# Editing a minibinder against a DUF3168 domain-containing protein

A tyrosine lay on the strands of the target, a DUF3168 domain-containing protein, in a site rich in glutamates and bordered by loops. Facing it was a 93-residue helical minibinder with many arginines. All structures and outcomes here were computed, so they are plausible predictions that no measurement has confirmed.

Target sequence: MANHIRQQIRERAGTVLTGLTTTGSNVFETRIYPLENTNLPALVIYTKNETSEPIVISTNRLMSRELELIVEVYVKQTSNFDDQVDKICKEVEVAISADTTLNSLAKDCFLQSTEIEYNTEGEQPLSYAVLTFLTNYYVQETAPDVAV

Starting binder, the first lead: GRRRRGSRRRRRRRRRRRQRRQQQREQFELDKRVLYALLAFDSELALIQFKFKLRRLERDVADGDPEQQRFLAEMRRRYGERRRRFERRRRRG

## Trial 1

Arg12→Tyr + Gln27→Tyr + Ile48→Gln left predicted affinity about the same. On helix 1, Tyr12 gave up a salt bridge to target Glu53, while Tyr27 stayed against target Lys48, hydrogen-bonded to its backbone and reached Asn49. On helix 2, Gln48 still rested on target Asn119 and Leu126, and its amide added hydrogen bonds to Asn119 and the backbone of Gln124 and Leu126. Gains and losses may have cancelled. The edits were not kept.

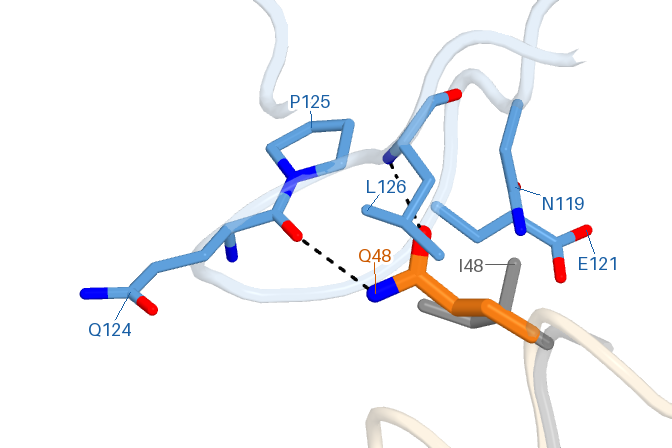
Ile48→Gln beside target Asn119, Gln124 and Leu126, with the old side chain gray, the new one orange and target residues blue. In every panel, a dashed line is a polar contact in that particular model; only those that persist from model to model count as bonds in the text.

## Trial 2

Arg15→His + Gln49→Glu + Phe52→Val came out far behind in the prediction. The variant could not be placed reliably, leaving only the old contacts as clues. Binder Arg15 had touched target Pro54, and Gln49 had hydrogen-bonded to the backbone of target Tyr33 and Leu35. Phe52, on helix 2, had covered a patch formed by target Glu117, Tyr118, Asn119, Leu126 and Tyr128. Glutamate lacks glutamine's hydrogen-bond donor and valine is much smaller than phenylalanine, so either change could have contributed.

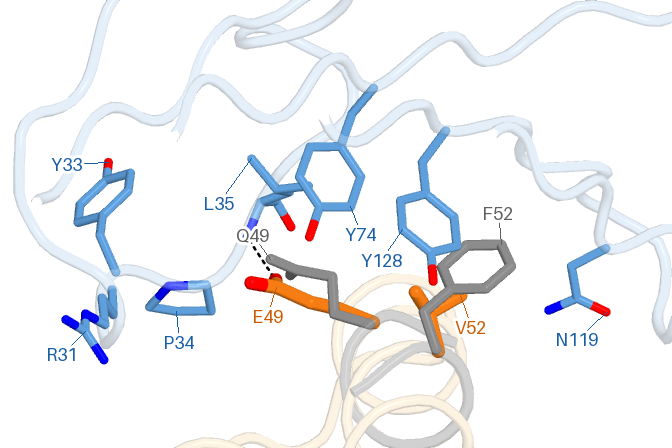
Gln49→Glu + Phe52→Val with target Tyr33, Leu35, Tyr74 and Tyr128.

## Trial 3

With Phe52→Ala alone, predicted binding was far weaker. Of the patch the ring had covered, alanine reached only target Tyr128, through packing and a backbone hydrogen bond. Neighbouring binder Lys51 also lost its hydrogen bond to target Asn119. This single edit suggested that the broad ring both buried target surface and steadied the adjoining part of helix 2.

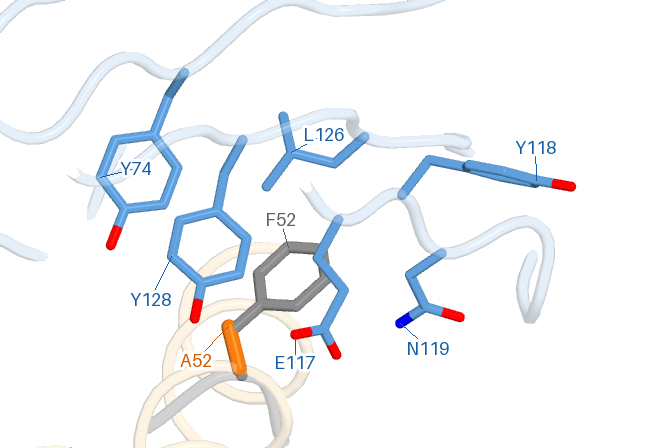
Phe52→Ala with target Glu117, Tyr118, Asn119, Leu126 and Tyr128.

## Trial 4

Arg15→Leu + Gln19→Ala + Leu45→Ile was predicted to be tolerated, with no clear gain. Helix 1 lost the contact of Arg15 with target Pro54 and the hydrogen bond from Gln19 to the backbone of target Ser52. On helix 2, Ile45 still lay along the target loop at Leu35, Glu36 and Asn37, but no longer reached Gln124. The lost contacts appeared dispensable in this combination, and the current lead stood.

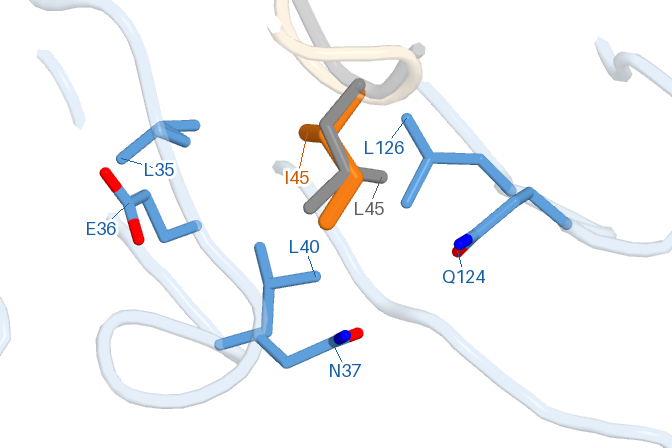
Leu45→Ile beside target Leu35, Glu36, Asn37 and Gln124.

## Trial 5

Predicted affinity decreased sharply with Ile48→Asp + Phe52→Arg + Arg90→Asn. No trustworthy bound arrangement emerged. In the current lead, Ile48 and Phe52 both leaned on target Asn119 and Leu126, and Arg90 on helix 3 touched target Glu123. Burying charges where nonpolar side chains had sat was probably costly, although the three edits could not be separated.

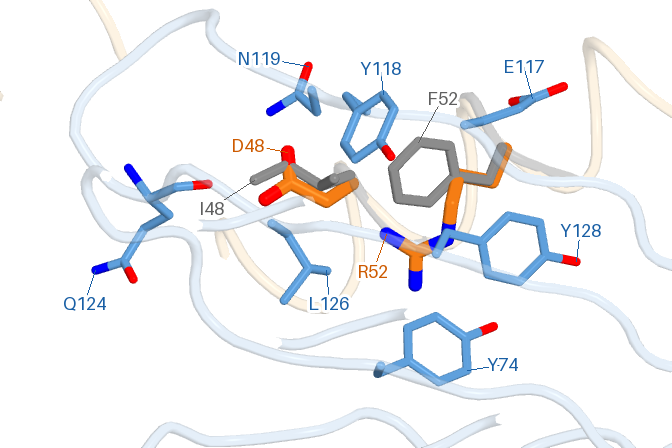
Phe52→Arg + Ile48→Asp, overlaid on the current lead's pose, with target Asn119, Gln124, Leu126 and Tyr128.

## Trial 6

Phe52→Asp was expected to reduce affinity greatly. Its placement was too uncertain to yield new contacts. A short carboxylate would probably cover little of target Leu126 and Tyr128, and it would bring negative charge near target Glu117. As with alanine, changing this one residue was enough for a large predicted loss.

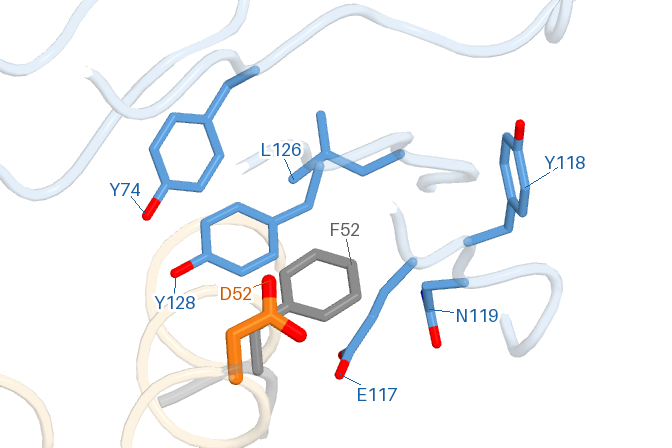
Phe52→Asp, overlaid on the current lead's pose, with target Glu117, Leu126 and Tyr128.

## Trial 7

Ala46→Leu + Phe52→Tyr + Arg56→Glu, all on helix 2, came out behind in the prediction. Leu46 settled against target Pro34 and Leu35, where alanine had only grazed Pro34. Tyr52 preserved the ring's packing and added hydrogen bonds to the backbone of target Asn119 and Leu126.

Binder Arg56 had hydrogen-bonded to target Tyr46, paired with Glu72 and rested on Val130, despite the nearby positive Lys48. Glu56 instead paired with target Lys48 and hydrogen-bonded to Tyr128, but sat near the negative Glu72. The charge reversal was a plausible cause, though it was not isolated and contacts also shifted elsewhere.

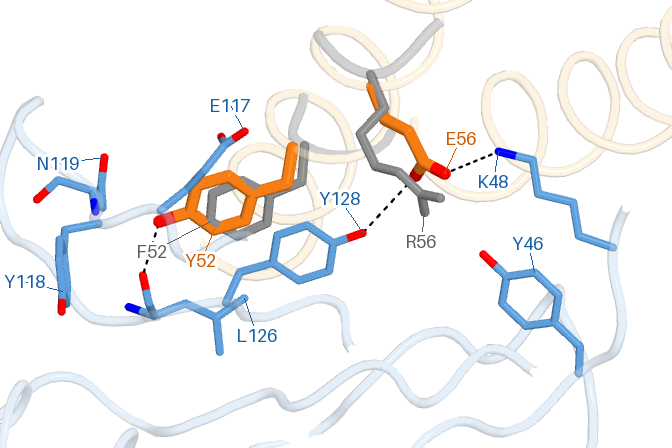
Phe52→Tyr + Arg56→Glu with target Tyr46, Lys48, Asn119, Leu126 and Tyr128.

## Trial 8

Gln23→Trp + Gln27→Glu + Lys51→Gly finished level with the current lead in the prediction. Trp23 kept the hydrogen bond to the backbone of target Glu50 and added packing there and at Asn49. Glu27 stayed on target Lys48 and gained a salt bridge to Arg31. Gly51 gave up the lysine's links to target Asn119 and Glu121. Gains on helix 1 may have offset losses on helix 2, and nothing was carried forward.

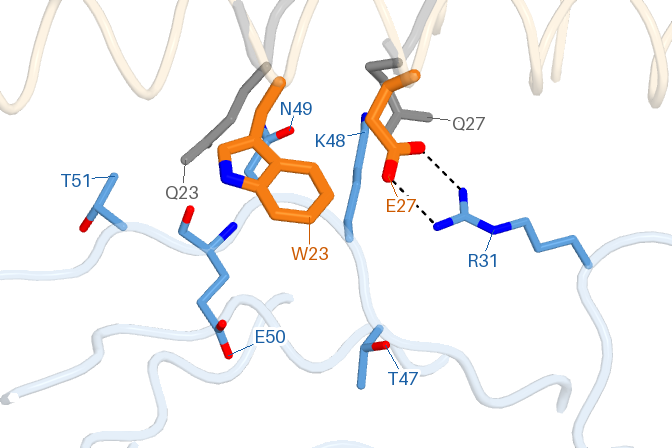
Gln23→Trp + Gln27→Glu with target Arg31, Lys48, Asn49 and Glu50.

## Trial 9

Arg15→Lys + Arg33→Phe + Phe52→Leu was predicted to be damaging. Lys15 let go of target Pro54, Phe33 made a new contact with target Ile32, and binder Arg56 gained a salt bridge to target Glu115. Leu52, however, touched only Tyr128 of the target patch. The resemblance to alanine suggested that hydrophobicity without a flat ring was insufficient, although the other edits may have contributed.

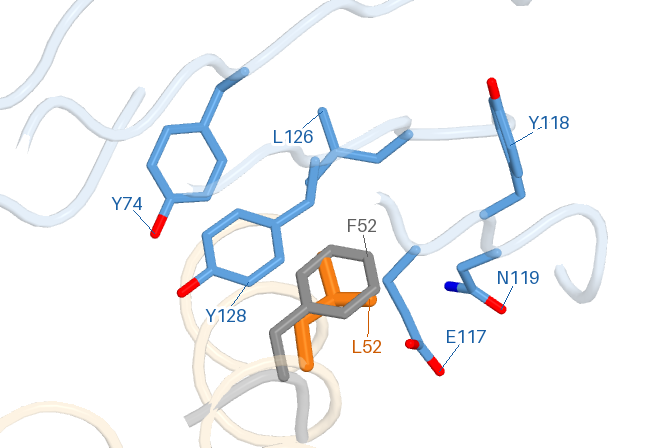
Phe52→Leu with target Tyr118, Asn119, Leu126 and Tyr128.

## Trial 10

With Gln23→Asn + Gln27→Glu + Ala37→Arg, all on helix 1, predicted binding was stronger. The shorter Asn23 retained the hydrogen bond to the backbone of target Glu50, and Arg37 lay against target Ile32 as alanine had. Glu27 again paired with target Arg31, one of the few positive charges in this acidic site. That bridge was the clearest new contact, but it had brought no net gain with different companions in trial 8, so the credit belonged to the combination. All three edits were carried into the current lead.

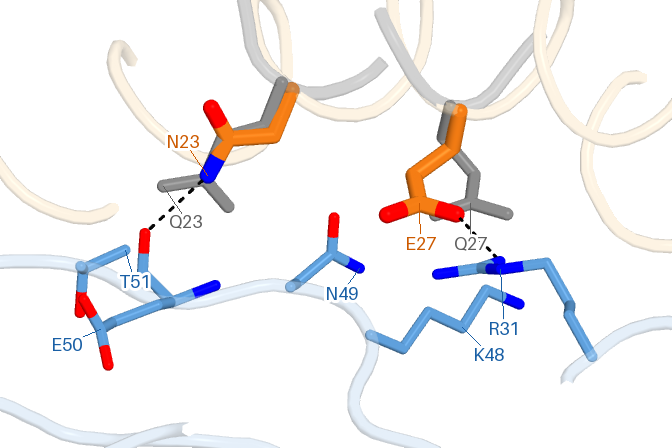
Gln27→Glu + Gln23→Asn with target Arg31, Lys48, Asn49 and Glu50.

## Trial 11

Predicted affinity was essentially unchanged by Arg12→Lys + Phe41→Tyr + Ile48→Thr. Lys12 preserved the salt bridge to target Glu53, and Tyr41, in the loop between helices 1 and 2, kept a ring on target Pro34. Thr48 lost target Gln124 but still touched Asn119 and Leu126. Each replacement apparently did most of its predecessor's job, but none was adopted.

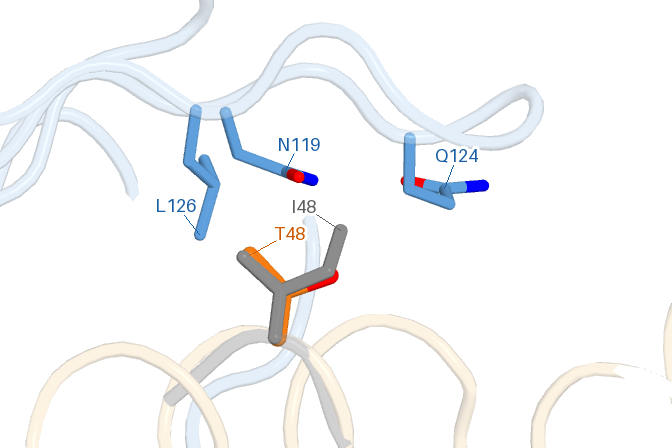
Ile48→Thr beside target Asn119, Gln124 and Leu126.

## Trial 12

Gln19→Val + Arg37→Lys + Arg83→His was expected to reduce affinity. Val19 lost the glutamine's packing on target Thr51 and its hydrogen bond to the Ser52 backbone. Lys37 remained on target Ile32, while His83 on helix 3 lost a glancing contact with target Glu121 and Gly122. Binder Arg12 and Leu45 also shed some packing. Because alanine at position 19 had been tolerated in trial 4, the missing hydrogen bond was not a sufficient explanation, and several small losses may have added up.

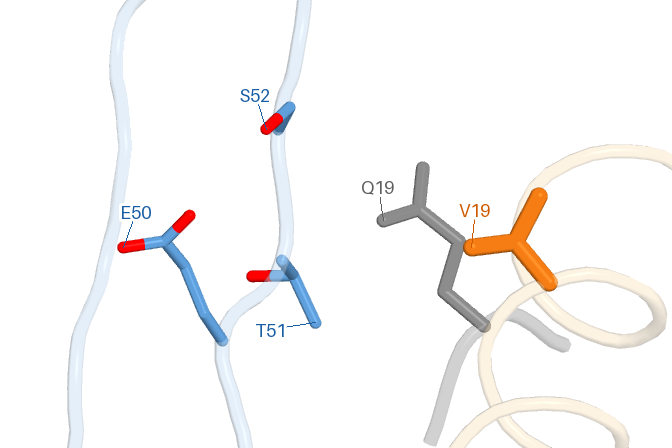
Gln19→Val beside target Glu50, Thr51 and Ser52.

## Trial 13

Ala46→Leu on its own came out ahead in the prediction. Alanine had made no lasting contact from this helix 2 position, whereas leucine reached target Pro34 and Leu35, probably filling a gap beside that nonpolar stretch of loop. Binder Asn23 also gained a hydrogen bond to target Asn49 and binder Leu30 met target Arg31, while binder Leu45 slipped off target Gln124. Leu46 joined the current lead. Its benefit here suggested that the setback in trial 7 had come from the accompanying edits.

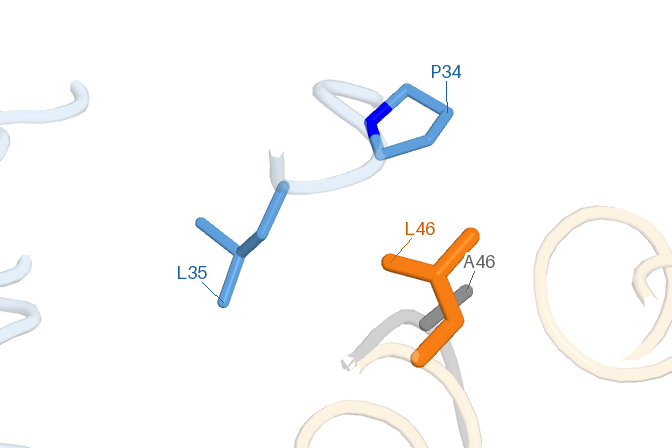
Ala46→Leu beside target Pro34 and Leu35.

## Trial 14

After Val34→Arg, predicted affinity decreased. Like valine, the arginine on helix 1 lay against target Arg31 and Ile32, but it put a positive charge close to that of Arg31. Binder Glu27, Leu30 and Arg37 lost packing, and new contacts from binder Leu38 and Lys53 to the same target loop apparently did not compensate. Repulsion and added bulk were the likely causes, so valine stayed.

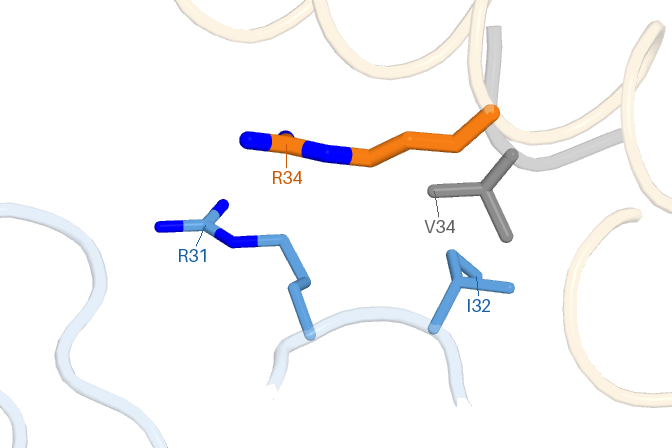
Val34→Arg beside target Arg31 and Ile32.

## Trial 15

Val34→Leu + Ile48→Leu + Asp60→Glu gave weaker predicted binding. Leu34 still touched target Arg31 and Ile32, and Glu60 kept the salt bridge to target Lys48. Leu48 lost target Gln124, as the tolerated threonine had. Elsewhere, binder Arg37 left target Ile32 and binder Lys51 lost its hydrogen bond to target Asn119. These modest shifts did not clearly explain the result.

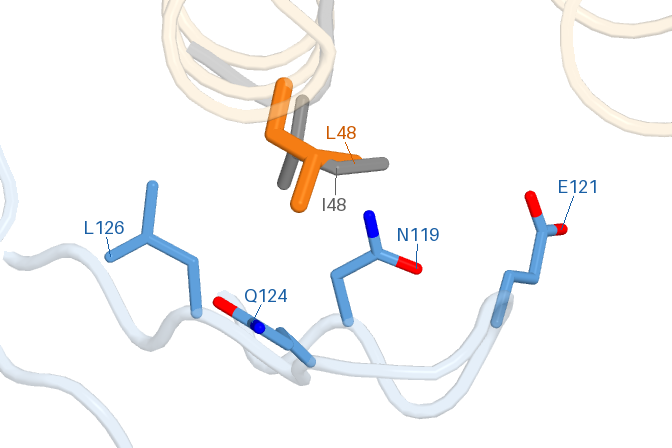
Ile48→Leu beside target Asn119, Gln124 and Leu126.

## The best design and what the target favored

The best design came from trial 13 and carried Gln23→Asn + Gln27→Glu + Ala37→Arg + Ala46→Leu. It came out far ahead of the start in the prediction, with a confidently modelled interface.

Final sequence: GRRRRGSRRRRRRRRRRRQRRQNQREEFELDKRVLYRLLAFDSELLLIQFKFKLRRLERDVADGDPEQQRFLAEMRRRYGERRRRFERRRRRG

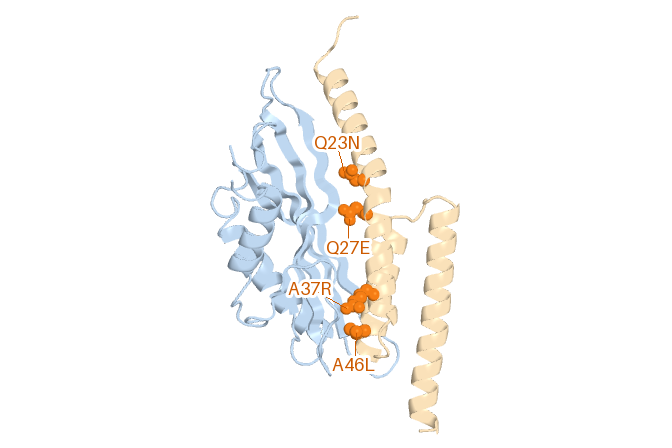
The whole final complex, with the target pale blue, the binder pale orange and the side chains that differ from the start as orange spheres.

Above all, the predictions favored phenylalanine at binder position 52, spread across the target patch around Leu126 and Tyr128. Tyrosine kept that packing but was never tested alone. They also favored nonpolar cover for the target loop from Ile32 to Leu35, supplied by binder Val34, Leu38, Phe41, Leu45 and the added Leu46, with the amide of Gln49 bonding to the loop's backbone.

Around this core, the favored design matched charges locally, although these pairs were not tested singly. Binder Lys53 and Arg56 met target Glu72, binder Arg55 and Arg59 met target Glu117, and binder Arg12 and Arg16 met target Glu53. Acidic binder Glu27 and Asp60 faced target Arg31 and Lys48, respectively. Binder positions 12, 15 and 48 accepted different side chains in some combinations.

The predictions argued against small, aliphatic or charged residues at binder position 52, a positive charge at position 34 beside target Arg31 and, less certainly, a negative charge at position 56 beside target Glu72.